The target is a DUF3347 domain-containing protein from Solitalea.

Target sequence: MKIKFYIATALVAGVLAACNGQSKKAEAHDHSSHEGHDHEAEAAQTSTANPVLNNEALNNVYAHYIHLKNNLVASNEAEAKTAAQAVKTALDALKDPEATKAAETSASAADLKTLRASFDALTKQVERLIKKTGVKSGEIYVEFCPMANNDKGGYWLSNNKEIQNPYYGDQMMKCGSVKETLKQ

Starting binder sequence: QEYSFEELLKPFKIFKKRPNPSEEAYEFLYEIIKKSKSRKARRLLRRFKRVYRRKRRQQRRRQRRQ

Modelled complex:
């Protein structure tokens, strides 16, 4: 049995990353800012819509899932644990036993390492639900790092083709590739 | 998505510590090291290939001992 994986990163040709220089979003607005009031009105990035799914409860799950993923990327244990609990609460509304079981494992994780170890299973359940429900608009990228989980591999979902690895954070931020695009 | 040489060192170090690296992990690292194209990256690529061949020989020996 031969399985050919085309690791060809999708021709992100259209990426143009148009407007890459749009901002330095990372920013914090510290309260002690003394620099005049540059309204780096950053977040108003409404030009590109987030993906929308054909089920409102699943939209809520996905928003919390992305928050969890981003905090794993940032190695922010406290926020990642809070986000994992929110994913579980959102998934409970769907009454899907397999997804609830995966979410409970993530929500009960005691530390960043354990939470990361649970994340691939949670991702697979969220992906399954998205594929079952369908994407109404936008795109979701299924991304994969072969070195995650002691080389068992690990998937994640993202709104962006750019690879930001939630299993390794900055130890291997660029480990991964897009394997599939979920869209209408 | 380009890697600087310094960005390759952590993935390589992680790979070296794995007794049974997957073929997919090898292929991934091979490609990102190869894309770097610097002299240091070419030396790293040769070292990386040696490390992998050694691990594959060790894996085969372990499998035959079953």
């Amino acid at each position: 049995m031969k399985i050919k994986f085309y690791i060809a990163t999708a021709l992100v040709a259209g990426v143009l990353a148009a407007c890459n220089g749009q901002s330095k979003k990372a920013e914090a607005h510290d309260h002690s800012s003394h620099e005049g009031h540059d309204h780096e009105a950053e977040a108003a990035q409404t030009s590109t819509a987030n993906p929308v799914l054909n089920n409102e409860a699943l939209n809520n799950v996905y928003a919390h899932y992305i928050h969890l993923k981003n905090n794993l990327v940032a190695s922010n244990e406290a926020e990642a644990k809070t986000a994992a609990q929110a994913v579980k609460t959102a998934l409970d509304a769907l009454k899907d036993p397999e997804a609830t079981k995966a979410a409970e494992t993530s929500a009960s994780a005691a530390d960043l390492k354990t939470l990361r170890a649970s994340f691939d299973a949670l991702t697979k359940q969220v992906e399954r639900l998205i594929k079952k429900t369908g994407v109404k608009s936008g795109e979701i990228y299924v991304e994969f790092c072969p070195m995650a989980n002691n080389d068992k591999g690990g998937y994640w979902l993202s709104n962006n083709k750019e690879i930001q690895n939630p299993y390794y954070g900055d130890q291997m931020m660029k480990c991964g590739s897009v394997k599939e695009t979920l869209k209408q | 998505q380009e890697y600087s040489f310094e960005e390759l060192l952590k993935p390589f170090k992680i790979f070296k510590k794995r007794p049974n690296p997957s073929e997919e992990a090898y292929e991934f690292l091979y490609e990102i090291i190869k894309k770097s194209k610097s002299r240091k990256a070419r030396r790293l690529l040769r070292r990386f290939k040696r490390v992998y061949r050694r691990k594959r020989r060790q894996q085969r020996r372990r499998q035959r001992r079953q």

All structures and binding effects described here are model predictions, not experimental measurements.

In the first variant, I14A+N20E is predicted to make the binder far less sticky toward the target. Binder Ile14, in the first helix, packs against target Met147, Tyr168 and Met172, while Asn20, in a loop, has no steady contact. The variant cannot be placed reliably. Alanine probably covers too little of this hydrophobic patch, though the two mutations are not tested separately.

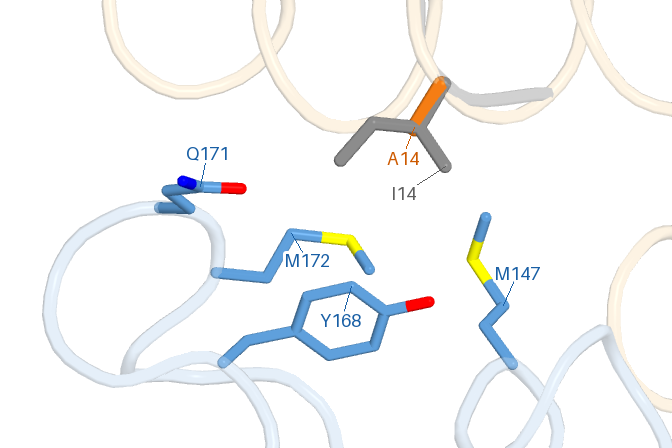
I14A on the earlier pose, near target Met147, Tyr168 and Met172, with the old side chain gray, the new one orange and target residues blue. In every panel, a dashed line is a polar contact in that particular model; the text follows the consensus of the predictions, so the two can differ.

The E7R+E24D variant, also built from the starting sequence, is predicted to be a much weaker binder. Binder Glu7 forms a salt bridge with target Lys174, and Glu24, in the second helix, rests on target Pro146. No dependable pose emerges. Arginine could repel the lysine and the shorter aspartate could lose reach, but either might be responsible.

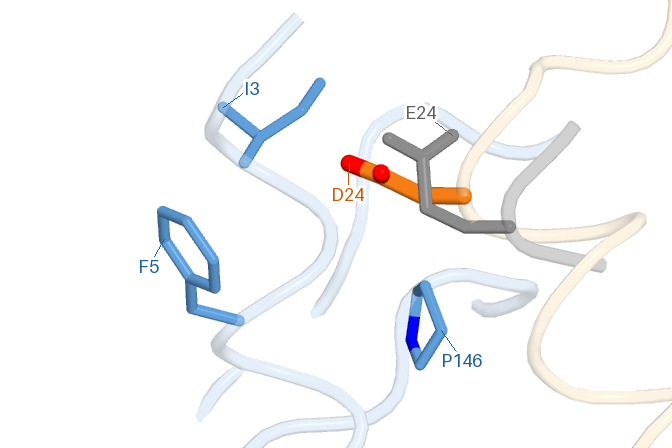
E24D beside target Ile3, Phe5 and Pro146.

When E7I+F15Y is introduced, predicted binding is greatly weakened. Binder Ile7 cannot form the salt bridge and finds no steady partner, while Tyr15 only grazes target Met147, as the phenylalanine did. Binder Glu2 and Tyr3 also lose hydrogen bonds to target Lys174 and Cys175, suggesting that the binder's N-terminus loosens.

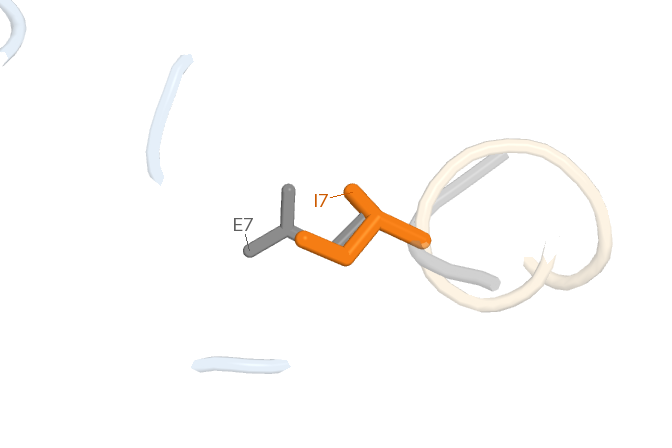
E7I, with the old binder laid onto the new pose and no target residue close enough to draw.

P11M+I14V renders the binder stickier in the model. Binder Pro11 touches only target Met172, whereas Met11 also reaches Lys174. Val14 keeps target Met147 and Met172 but gives up Tyr168, and a few contacts elsewhere lapse. Methionine's long, flexible side chain may fill this surface better, and removing proline may steady the first helix, although credit belongs to the pair. This variant becomes the parent sequence.

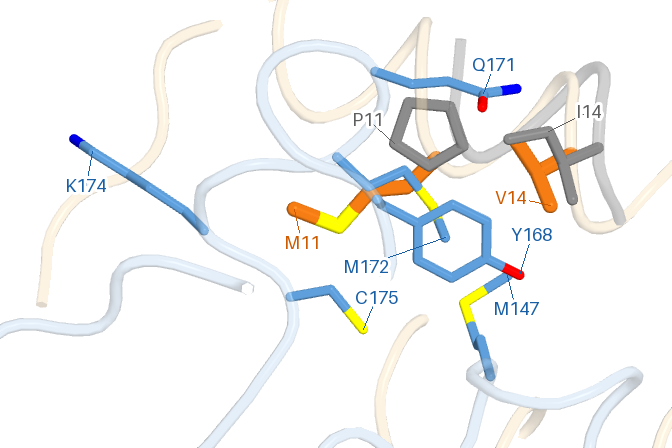
P11M+I14V among target Met147, Tyr168, Met172 and Lys174.

The R18Y variant is predicted to be far weaker than its parent. From the loop between the helices, binder Arg18 forms a salt bridge with target Asp151, hydrogen bonds to Tyr168 and the Met147 backbone, and packs on Asn150. Tyrosine keeps the Asn150 and Tyr168 contacts but loses the others, and binder Ser22 stops packing on Asp151. The large ring seems poorly suited to this polar cluster.

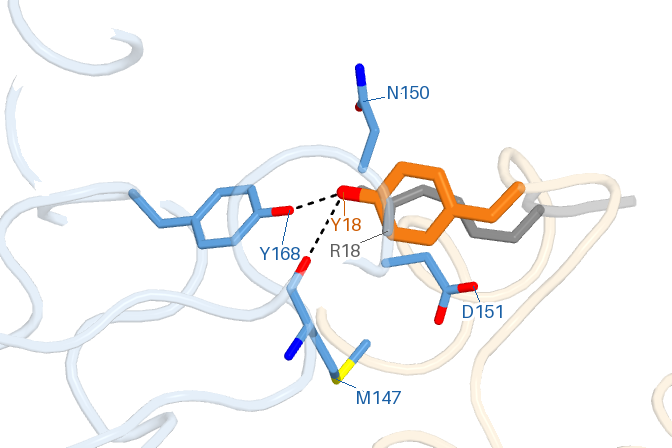
R18Y with target Met147, Asn150, Asp151 and Tyr168.

With A25M, modelled binding falls sharply. Binder Ala25, in the second helix, sits just at the edge of contact with target Pro146, Met147 and Asp151. Methionine packs on the latter two, but binder Ser22 loses its hold on Asp151 and Arg18 leaves Asn150. The added bulk probably pushes the binder's loop out of place.

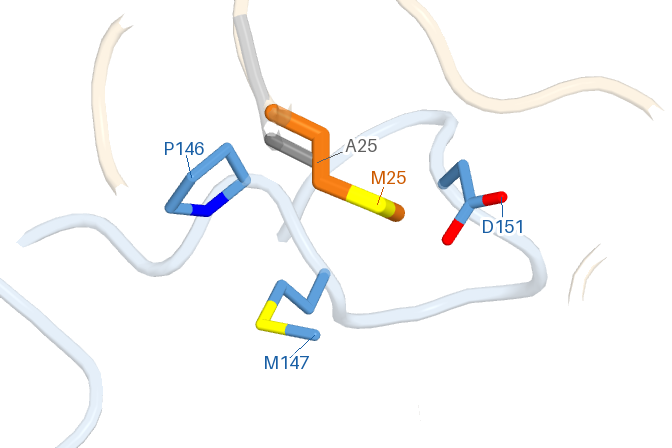
A25M facing target Pro146, Met147 and Asp151.

K10H makes the binder no more or less sticky in the prediction. Binder Lys10, in the first helix, only brushes target Asp170 and Gln171. Histidine packs on target Phe5 and hydrogen bonds to the Gln171 backbone, without evident benefit, so the parent sequence keeps lysine.

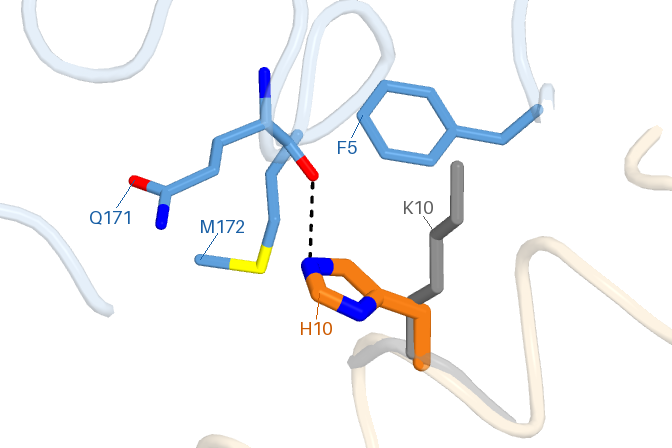
K10H near target Phe5, Gln171 and Met172, with the old binder laid onto the new pose.

The Q1F+E24Q variant is computed to be a weaker binder than its parent. Binder residue 1 moves from target Ile163 to Lys174. Gln24 keeps target Pro146 and gains a hydrogen bond to the Asp151 backbone, but loses the glutamate's packing on Phe144 and salt bridge with Lys179. The pose shifts and binder Glu7 loses its salt bridge too, so the cost cannot be assigned to one change.

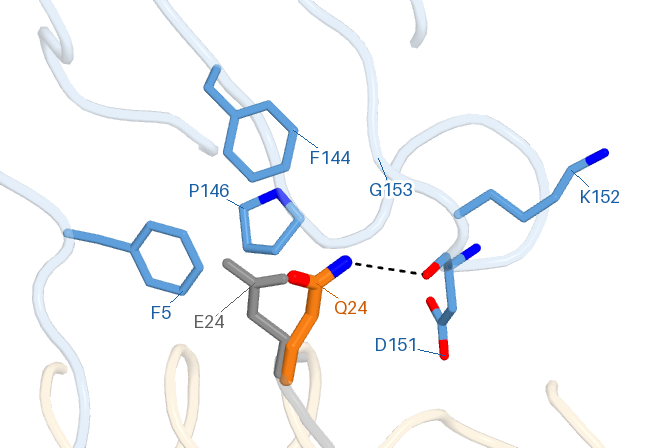
E24Q near target Phe144, Pro146 and Asp151, with the old binder laid onto the new pose.

When Y3R is introduced, predicted binding improves. In the binder's N-terminal loop, Tyr3 packs on target Lys174 and hydrogen bonds to its backbone. Arginine does both and adds a hydrogen bond to the target Gly176 backbone, plausibly because its long side chain carries several donors suited to exposed carbonyls. Binder Lys10 gains a salt bridge with target Asp170, while Glu7 loses its own with Lys174. Y3R joins the parent sequence.

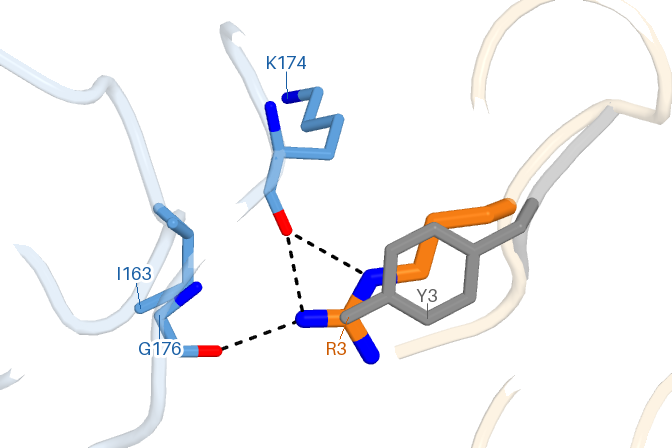
Y3R with target Ile163, Lys174 and Gly176.

E24R leaves the binder about as sticky as before in the model. Like the glutamate, binder Arg24 packs on target Phe144 and Pro146, and it adds a hydrogen bond to the Lys152 backbone. Tolerance of a charge reversal suggests that packing by the side chain's carbon stem matters more than the charge at its tip. Glu24 is retained.

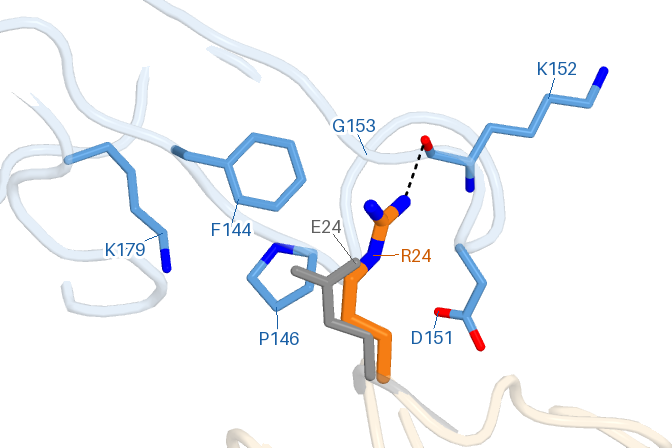
E24R near target Phe144, Pro146, Lys152 and Lys179.

The K10Y+R18T variant is predicted to bind far more weakly than its parent. Binder Tyr10 trades lysine's bonds to target Asp170 for contacts with Gln171 and Met172. Thr18 merely packs on target Asp151, losing all of arginine's polar interactions, and the pose shifts. Threonine is probably too short to span the cluster, though both mutations remove a salt bridge and either could matter.

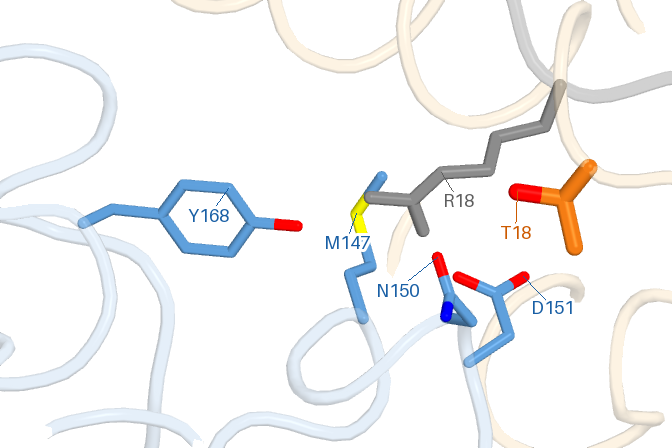
R18T with target Met147, Asn150, Asp151 and Tyr168.

On introducing A25R, computed binding is greatly weakened. Unlike the small alanine, binder Arg25 packs on target Pro146, Met147 and Asp151, also forming a salt bridge and a backbone hydrogen bond with Asp151. However, binder Lys10, Met11 and Arg18 each lose an interaction. As with methionine, a long side chain here appears to win local contacts by disturbing the wider fit.

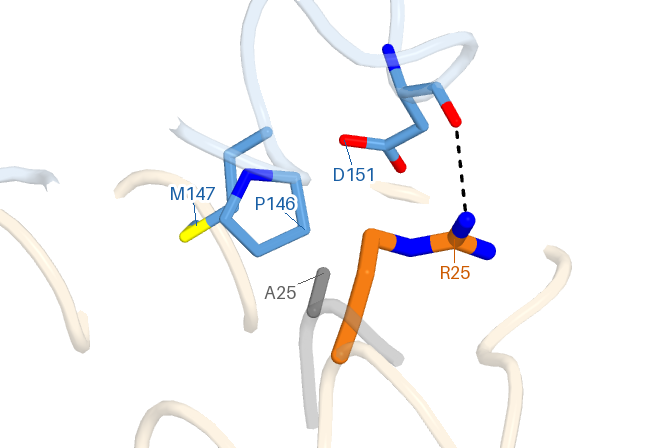
A25R facing target Pro146, Met147 and Asp151.

M11K+F28H is predicted to render the binder far less sticky. In the parent, binder Met11 lies against target Met172, Lys174 and Cys175, and Phe28, in the second helix, covers Pro146, Cys175 and Gly176. The variant has no reliable pose. Both mutations put polar groups on largely nonpolar surface, and Lys11 may also repel target Lys174.

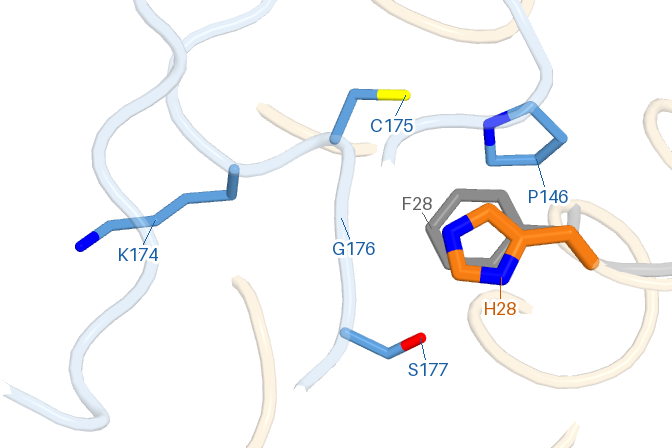
F28H on the earlier pose, near target Pro146, Cys175 and Gly176.

The F28I variant is a much weaker binder in the model. Binder Phe28's packing on target Pro146, Cys175 and Gly176 gives way to a complex too uncertain to interpret. Since isoleucine is also hydrophobic, the site probably needs the reach and flat face of the phenyl ring.

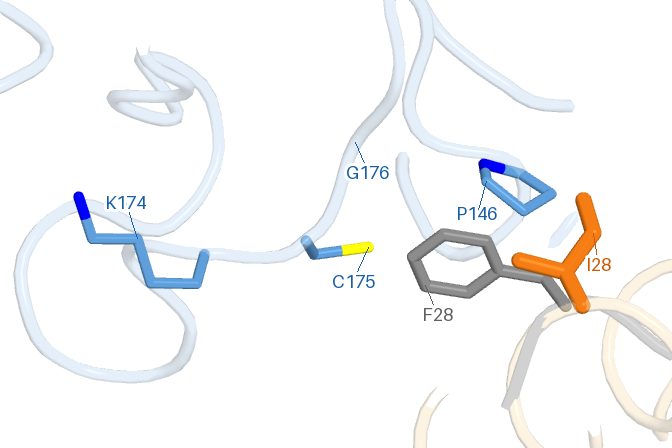
F28I on the earlier pose, near target Pro146, Cys175 and Gly176.

When R18H is introduced, predicted binding is essentially unchanged. Binder His18 gives up arginine's salt bridge and its bonds to target Met147 and Tyr168, but hydrogen bonds to both the backbone and side chain of Asn150 and still packs on Asn150 and Asp151. Binder Val14 also regains target Tyr168. The salt bridge thus seems replaceable if other polar contacts hold this target loop. The parent sequence keeps Arg18.

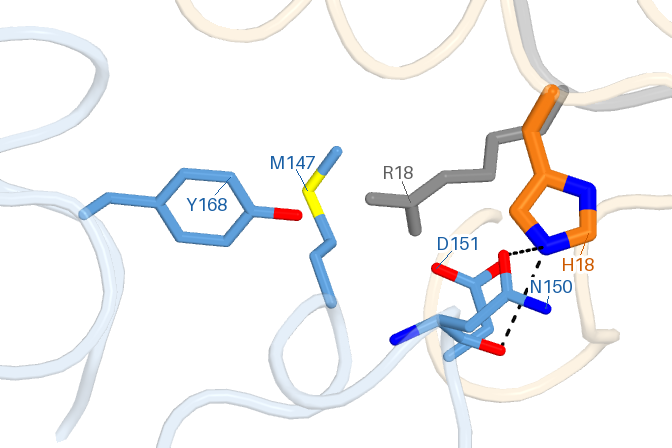
R18H with target Met147, Asn150, Asp151 and Tyr168.

M11Y+S22F makes the binder far less sticky in the prediction. It replaces binder Met11, which packs on target Met172, Lys174 and Cys175, and the loop residue Ser22, which packs on target Asp151 and bonds to it through its own backbone. The model cannot settle on a pose. Either bulky ring might crowd its site.

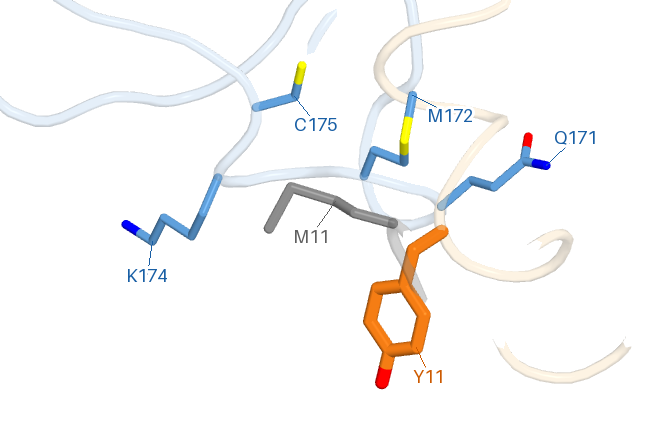
M11Y on the earlier pose, near target Met172, Lys174 and Cys175.

The F28V variant is expected to be far weaker than its parent, and it too lacks a trustworthy pose. Valine is branched like isoleucine and smaller still, so it probably cannot cover target Pro146, Cys175 and Gly176 as binder Phe28 does.

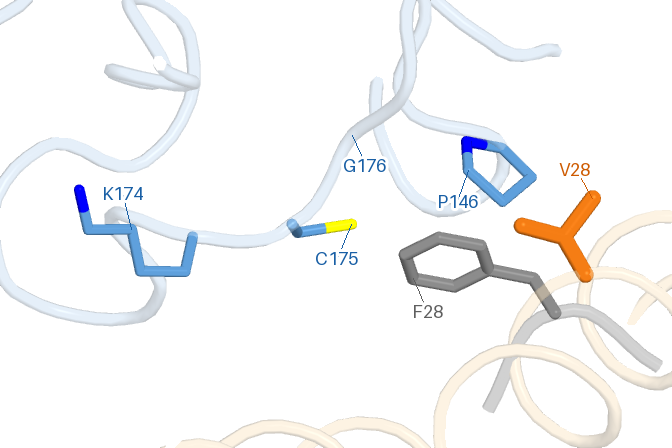
F28V near target Pro146, Cys175 and Gly176.

With R18H+F28H, modelled binding drops steeply. Binder His18 now hydrogen bonds to target Asp151 and Tyr168. His28 keeps target Pro146 and Gly176 and bonds to the Gly176 backbone, but loses Cys175, while binder Lys10, Met11 and Ser22 each lose a contact. Because R18H alone is neutral, F28H is the likely cause, suggesting that a smaller, polar ring cannot replace phenylalanine.

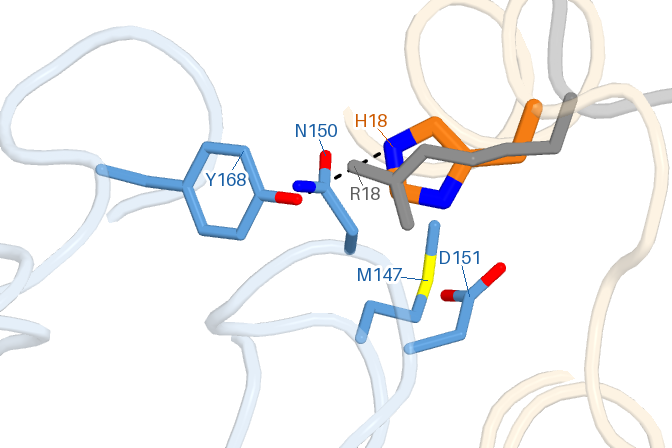
R18H in the double variant, with target Met147, Asn150, Asp151 and Tyr168.

The best design overall carries Y3R+P11M+I14V. It is predicted to bind far better than the starting sequence, with a confidently modelled interface.

Final binder sequence: QERSFEELLKMFKVFKKRPNPSEEAYEFLYEIIKKSKSRKARRLLRRFKRVYRRKRRQQRRRQRRQ

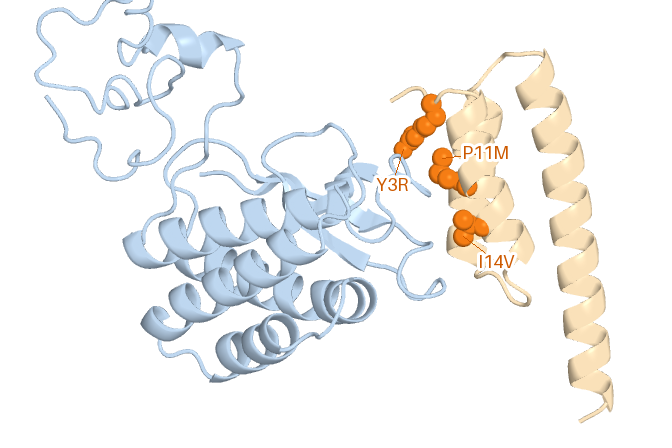
The whole final complex, with the target pale blue, the binder pale orange and the side chains changed by Y3R+P11M+I14V as orange spheres.

The predictions favor a hydrophobic center on the binder: phenylalanine at 28 over target Pro146, Cys175 and Gly176, with methionine at 11 and valine at 14, supported as a pair, against target Met172 and Met147. Around it they favor polar anchors: arginine at 3 for the target backbone at Lys174 and Gly176, and arginine or histidine at 18 for target Asn150 and Asp151. Binder position 24 accepts a long side chain of either charge against target Phe144 and Pro146, and position 10 accepts lysine or histidine in the setting tested. Glu7 and Ser22 are sensible to keep, though they are changed only alongside other mutations. The predictions argue against branched or polar replacements for Phe28, tyrosine at 18, and long side chains in place of Ala25, where extra contacts come with a large loss in predicted binding.